Nanobody variants against a DksA/TraR zinc finger protein

The target is a DksA/TraR C4-type zinc finger domain-containing protein from the Patescibacteria group: MTIDYQHFKEKLEKEKKLLEEELEKVGRRNPDNPSDWEATPPADRDSSSQADENIAADNIEAYENNEAILNTLETRYNDLKSGLDKIKHGVYGLCQVCQEEIEAERLEANPSARTCKQHME

The starting binder is a nanobody: QVQLQESGGGLVQPGGSLRLSCAASGFTISDYSMSWVRQAPGEGREWVSYINAWTGDLYYARSVKGRFTIARDNVKNTLYLLMDSLKSDDTAVYYCARPDPDEDIEEFELHWGQGTQVTVSS

Here is the predicted structure of the unmutated complex.
């Protein structure tokens, strides 16, 4: 392999750690799979029969905002995890279609690229 | 506890077929990238096949591409390696492997099963 695994490993790891800090603001790690994340439910579940509609609406909106942010961040997080797993398994930087090396320029611009320029989607 | 149990190996003639199984417990197999690795006598471990957890992308070593197929059954929580057109060079102990779940590991390590022996004898 001519691809600099250490360079791309460091790139992927740094971005992953930064993303984890953002993920913790809107979610928590899945206890059954610590590499996955779940949105944080509203902080307080009040069982009052006369719940304040403004408080209930605010809690629902906060949860929906957390879920939306989490979904956006989690897609990028999964791309980073995929790249690191490929490094661990010795298959990083190979085109999914032809299994030739992805161009270094393409990997530098997008370390999560799955295909070479000829098989680009 | 995370456990991987390989099975399905055996003695087979060249050109034959085998299906290896890797029963996983302690985790959900579809949440992790998985690989098959083999070790021939006196050799280092050789990566054979890989399936990515997030994309489903499949990769094969050049020596087995077109002959081996990696697959998983999420209901049985089991990883498979379907081996066709076996050659004497495929003789090895075959292991399935899963990455360590700790994301901050400075050393990349994989959990391994006990292995299953495949012998291709003319």
């Amino acid at each position: 392999m001519t691809i600099d695994y250490q360079h791309f490993k460091e790139k992927l790891e740094k971005e992953k750690k930064l993303l984890e800090e953002e993920l913790e603001k809107v979610g928590r790690r899945n206890p059954d799979n610590p590499s996955d994340w779940e949105a944080t439910p509203p902080a307080d579940r009040d069982s009052s029969s006369q719940a304040d509609e403004n408080i209930a609406a605010d809690n629902i909106e906060a949860y929906e905002n957390n879920e939306a942010i989490l979904n956006t961040l989690e897609t990028r997080y999964n791309d980073l995890k995929s790249g690191l797993d490929k490094i661990k398994h010795g298959v990083y930087g190979l085109c999914q279609v032809c299994q030739e090396e992805i161009e270094a320029e393409r990997l530098e611009a997008n370390p999560s690229a799955r295909t070479c320029k000829q098989h680009m989607e | 506890q995370v456990q991987l149990q390989e099975s399905g190996g055996g003695l087979v003639q060249p050109g034959g077929s085998l299906r290896l199984s890797c029963a996983a417990s302690g985790f959900t197999i579809s949440d992790y990238s998985m690989s098959w690795v083999r070790q021939a006598p006196g050799e280092g471990r050789e990566w054979v096949s890989y399936i990515n957890a997030w994309t489903g992308d499949l990769y094969y070593a050049r020596s087995v591409k077109g002959r081996f197929t990696i697959a998983r059954d999420n209901v049985k929580n089991t990883l498979y390696l379907l081996m066709d057109s076996l050659k004497s060079d495929d003789t090895a102990v075959y292991y399935c492997a899963r990455p360590d779940p700790d994301e901050d590991i400075e050393e990349f390590e994989l959990h391994w099963g006990q292995g299953t022996q495949v012998t291709v004898s003319s």

The site comprises the target's N-terminal helix, a helix spanning Asn78 to His89, and loop residues between Gly90 and Glu100, plus Arg114. Numbering is sequential along each chain rather than by an antibody scheme. All structures and effects on binding are computed, and none has been tested experimentally. Each step edits the best nanobody so far, called the parent.

The first step changes threonine 55 to asparagine and aspartate 57 to alanine in CDR2. Their original contacts are unknown because the starting design cannot be placed reliably. The variant is far more likely to bind, by the model, and becomes the parent. Asn55 hydrogen-bonds to target Gln96, and Ala57 rests against it. Pairing two amides or removing a charge may help, but the edits cannot be credited separately.

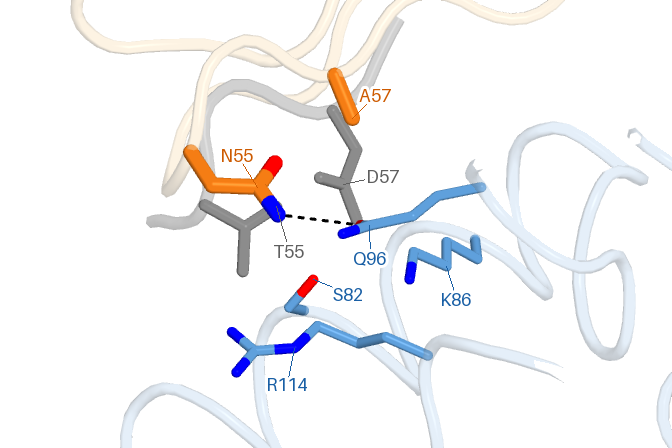
Threonine 55 to asparagine and aspartate 57 to alanine, with old side chains gray, new ones orange, and target Ser82, Lys86, Gln96 and Arg114 blue. Only one of the repeated predictions is pictured each time, with dashes for its possible hydrogen bonds; the text goes by what most predictions agree on, which may be fewer bonds.

Next comes tyrosine 50 to arginine in CDR2. The tyrosine hydrogen-bonds to target Asp85 and lies against Lys86, His89 and Val91. This edit is predicted to destabilize the complex severely, and no dependable pose remains. Arginine probably fits the ring's space poorly and brings positive charge near target Lys86.

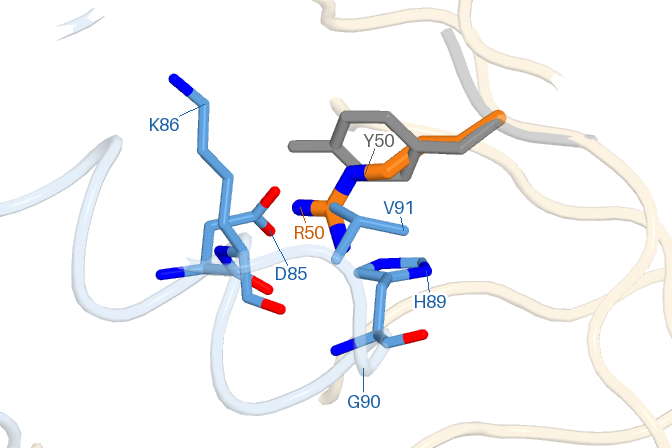
Tyrosine 50 to arginine, overlaid on the parent's pose, with target Asp85, Lys86, His89 and Val91.

In CDR3, glutamate 107 to methionine replaces a residue that only grazes target Ile87. By the model, the variant is more likely to bind, and it is carried forward. Met107 contacts target Tyr5 and Gly90, while the binder's Asp100 backbone gains a hydrogen bond to target Lys88 and Ile105 meets target Ile87. This partly nonpolar patch may disfavor a carboxylate.

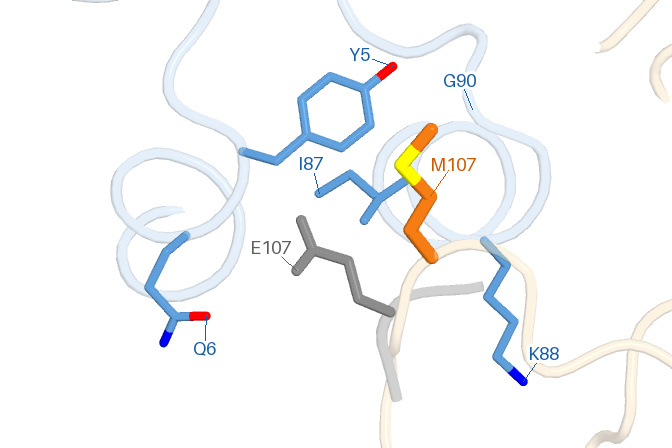
Glutamate 107 to methionine, with target Tyr5, Ile87 and Gly90.

Asparagine 55 to tryptophan alters the hydrogen-bond partner of target Gln96. A large destabilization is predicted. Trp55 leans on target Ser82 and Arg114 instead, which apparently does not compensate for the lost polar contact.

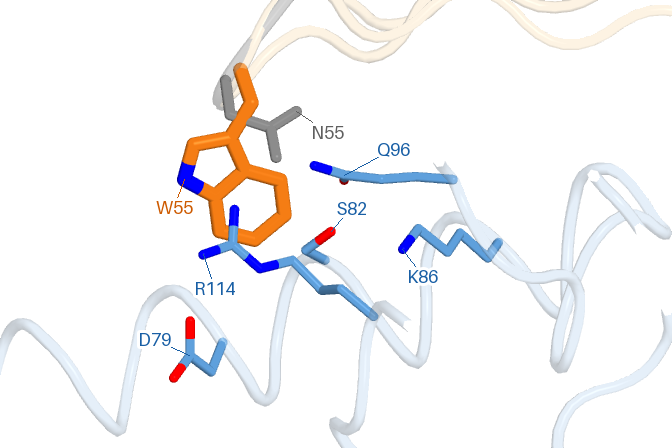
Asparagine 55 to tryptophan, with target Ser82, Gln96 and Arg114.

Phenylalanine 108 to arginine changes a CDR3 residue that touches target His89 and shares a backbone hydrogen bond with target Lys88. The model rates binding less likely. Arg108 finds no lasting partner, and binder Ile105 loses its hydrogen bond to target Lys9 and its contact with Ile87. Positive charge near these target lysines may shift the loop.

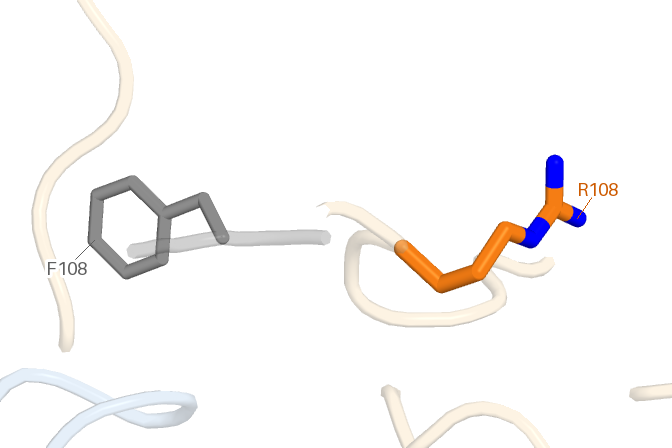
Phenylalanine 108 to arginine, with the parent overlaid on the variant's pose.

Serine 35 to leucine, in CDR1, replaces a side chain that sits against target His89 and hydrogen-bonds to it. The variant is far less likely to bind, by the model, and has no reliable placement. Leucine cannot make that bond and probably crowds the histidine.

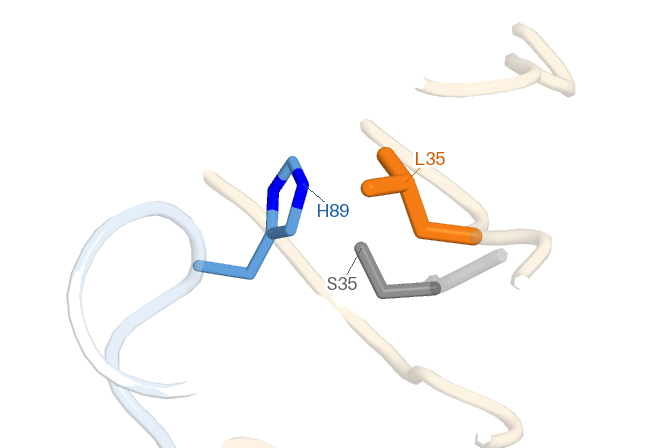
Serine 35 to leucine, with target His89.

Glutamate 109 to tryptophan enlarges a CDR3 residue in marginal contact with target Lys88. The edit is predicted to destabilize the complex greatly. Trp109 makes no persistent contact, and hydrogen bonds from binder Lys65 to target Gln99 and from binder Ile105 to target Lys9 disappear. The effect may be indirect, through loop shape or lost charge attraction.

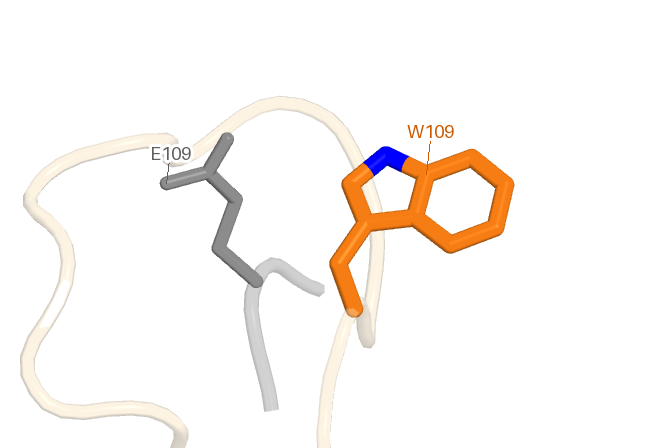
Glutamate 109 to tryptophan in the binder.

The next step pairs methionine 34 to glutamate in CDR1 with methionine 107 to lysine. Met34 only brushes target His89, whereas Met107 contacts target Tyr5 and Gly90. Predicted stability is essentially unchanged, and the parent stays. Glu34 remains peripheral and Lys107 has no stable partner, but binder Phe108 gains contacts with target Lys9, Ile87 and Lys88. Methionine at 107 therefore seems dispensable, although the two edits could offset each other.

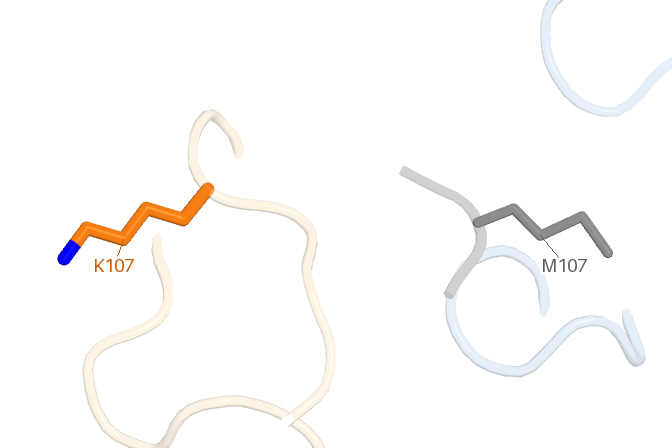
Methionine 107 to lysine, with the parent overlaid on the variant's pose.

Proline 99 to leucine changes a CDR3 residue that scarcely reaches target Asp85, Lys88 and His89. The model finds this variant less likely to bind. Leu99 meets Lys88, but the neighboring binder Asp100 loses its backbone hydrogen bond to that lysine. A bulky nonpolar group seems ill suited to this polar spot.

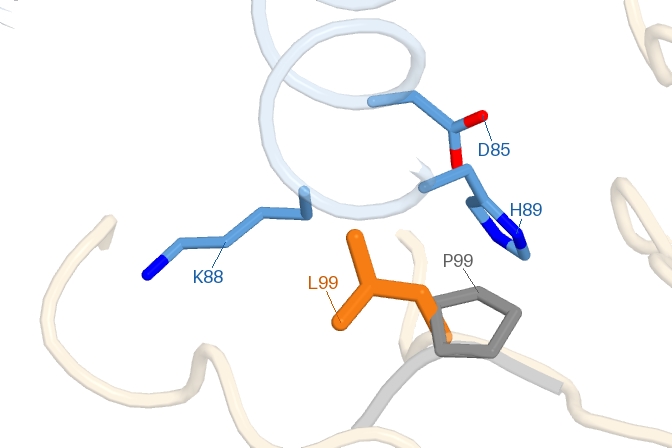
Proline 99 to leucine, with target Asp85, Lys88 and His89.

Tyrosine 50 to phenylalanine keeps the ring that contacts target Lys86, His89 and Val91 and removes the hydroxyl bonded to Asp85. Strong destabilization is predicted, with no trustworthy pose. Since only the hydroxyl differs, its hydrogen bond appears central to the interface.

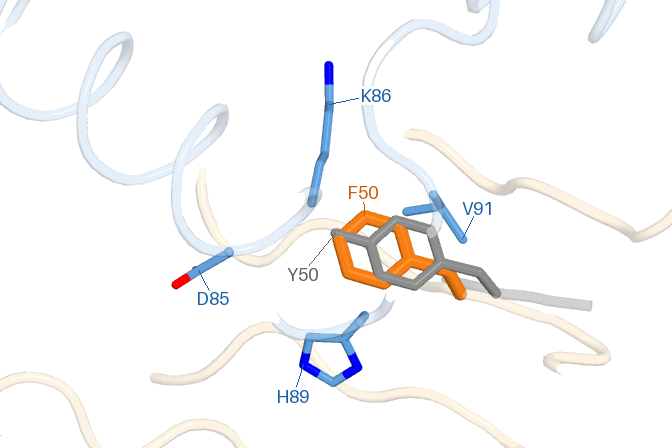
Tyrosine 50 to phenylalanine, with target Asp85, Lys86, His89 and Val91.

Serine 33 to histidine in CDR1 comes together with tyrosine 59 to threonine in CDR2. Ser33 hydrogen-bonds to target Asp85 and touches His89; Tyr59 hydrogen-bonds to target Lys86 and covers Leu94, Gln96 and Gln99. Binding is far less likely, by the model, and the pose becomes uncertain. Crowding at 33, lost ring contacts at 59, or both could be responsible.

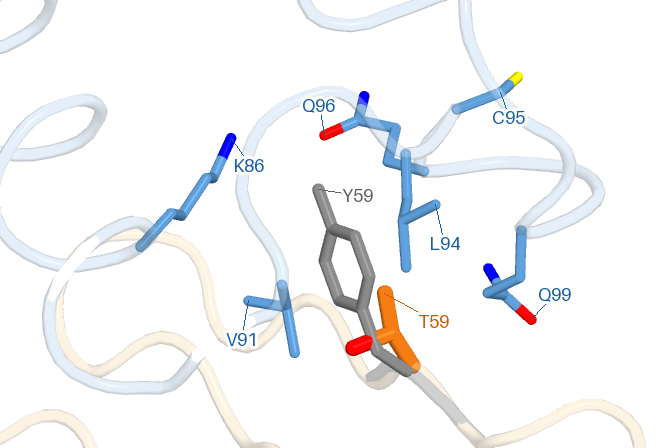
Tyrosine 59 to threonine, overlaid on the parent's pose, with target Lys86, Leu94, Gln96 and Gln99.

Serine 33 to aspartate edits the same partner of target Asp85 and His89 on its own. It is predicted to destabilize the complex sharply. Asp33 still touches His89 and forms a backbone hydrogen bond to it, but places a negative charge beside Asp85. Repulsion plausibly explains why binder Tyr50 loses its bond to that aspartate and Trp54 its contact with it.

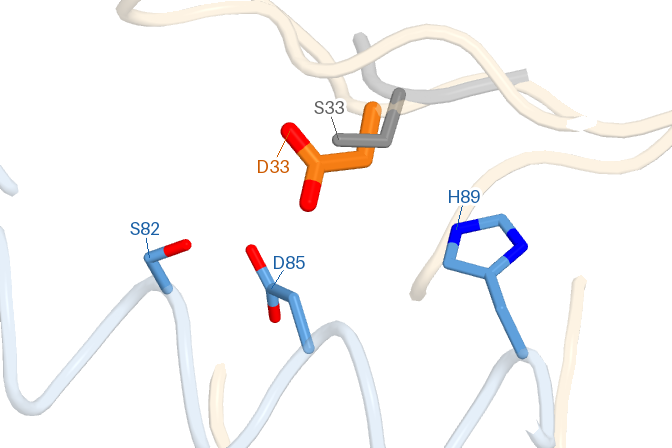
Serine 33 to aspartate, with target Ser82, Asp85 and His89.

Serine 35 to glutamine puts a longer polar side chain where serine bonds to target His89. The model makes binding much less likely and settles on no clear pose. Together with the leucine result, this suggests that space here is tight regardless of polarity.

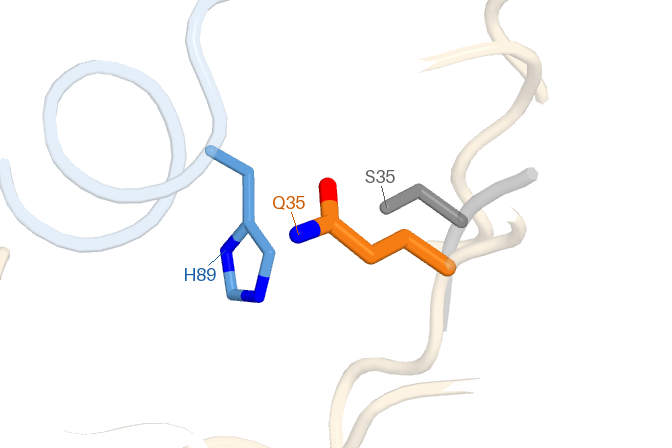
Serine 35 to glutamine, with target His89.

Serine 33 to threonine adds a methyl group beside the hydroxyl that bonds to target Asp85. The predicted destabilization is large, and the binder cannot be positioned with confidence. Even one branch may crowd the site or turn the hydroxyl away.

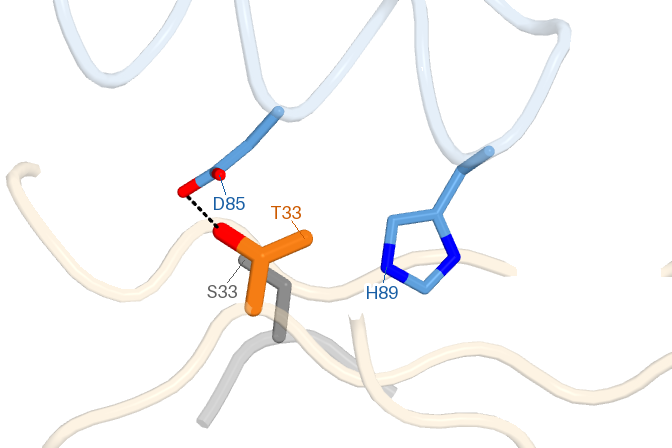
Serine 33 to threonine, with target Asp85 and His89.

Proline 99 to serine revisits the position in faint contact with target Asp85, Lys88 and His89. This edit is predicted to stabilize the complex and joins the parent. Ser99 hydrogen-bonds to Asp85 and His89, rests against the histidine and adds a backbone bond to it. Unlike leucine, a small hydroxyl side chain can satisfy these polar groups, apparently outweighing the lost contacts of binder Met107 with target Gly90 and binder Phe108 with His89.

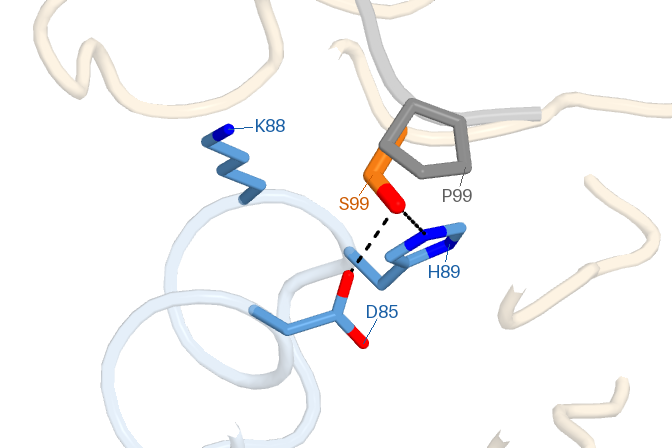
Proline 99 to serine, with target Asp85, Lys88 and His89.

Tyrosine 59 to glycine is combined with aspartate 100 to asparagine in CDR3. Tyr59 spans target Lys86, Leu94, Gln96 and Gln99, while the Asp100 backbone bonds to target Lys88. The pair is far less likely to bind, by the model, and yields no credible pose. Loss of the ring is a plausible cause, though the charge change at 100 may contribute.

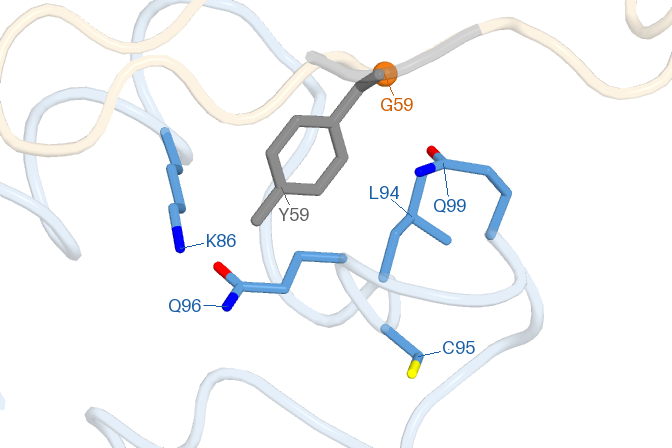
Tyrosine 59 to glycine, with target Lys86, Leu94, Gln96 and Gln99.

Tyrosine 59 to glutamine exchanges the same ring, between target Lys86 and the loop, for a flexible amide. The complex is predicted to be destabilized. Gln59 touches and hydrogen-bonds to target Gln99 alone, and binder Lys65 loses its bond to that residue. Glutamine probably lacks the breadth to bridge helix and loop.

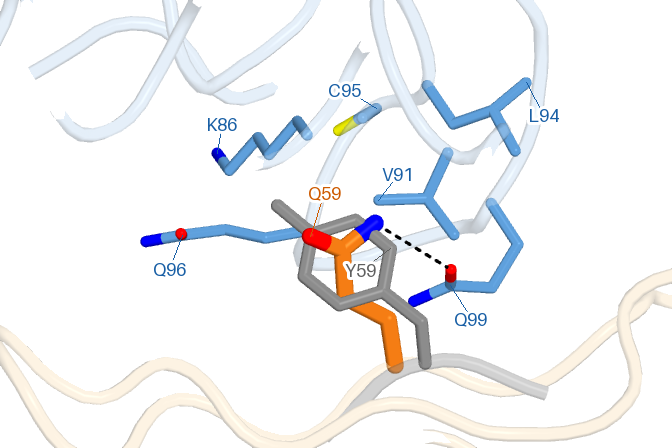
Tyrosine 59 to glutamine, with target Lys86, Leu94, Gln96 and Gln99.

Tryptophan 54 to glutamine in CDR2 accompanies proline 101 to tryptophan in CDR3. Trp54 lies along target Asn78, Lys81, Ser82 and Asp85, while Pro101 skims target Lys88. By the model, binding becomes far less likely. Gln54 hydrogen-bonds to target Asp79 and Ser82, and Trp101 contacts target Lys16, Lys81 and Leu84, but binder Tyr59 loses its bond to target Lys86 and Ala57 leaves target Gln96. The binder may have shifted, and neither edit can be singled out.

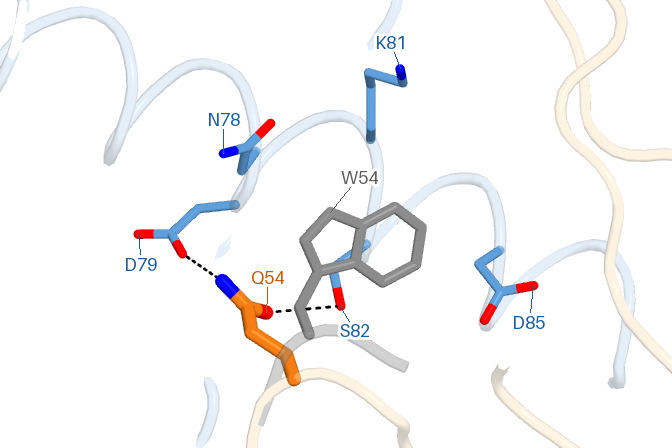
Tryptophan 54 to glutamine, with target Asn78, Asp79, Lys81, Ser82 and Asp85.

The best design overall carries Asn55, Ala57, Ser99 and Met107 and is far more likely to bind than the start, by the model: QVQLQESGGGLVQPGGSLRLSCAASGFTISDYSMSWVRQAPGEGREWVSYINAWNGALYYARSVKGRFTIARDNVKNTLYLLMDSLKSDDTAVYYCARSDPDEDIEMFELHWGQGTQVTVSS

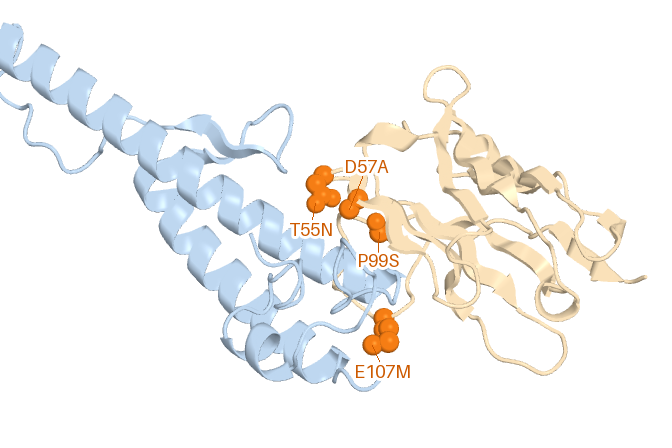
The final complex, with the target pale blue, the binder pale orange and side chains that differ from the start as orange spheres.

The predictions favor a binder that surrounds target Asp85 and His89 with hydroxyl groups, supplied by small serines at 33, 35 and 99 and a tyrosine at 50. Aromatic side chains flank this center, with binder Tyr59 bridging target Lys86 and the loop and, less certainly, binder Trp54 lying along the helix. Near target Gln96, the favored binder pair is asparagine at 55 with alanine at 57. In CDR3, methionine is preferred to glutamate at 107, and Phe108 and Glu109 are best retained.

The modeled results argue against added bulk at binder positions 33, 35, 55 and 109, leucine at 99, arginine at 108, negative charge beside target Asp85, and loss of either the Tyr50 hydroxyl or the Tyr59 ring.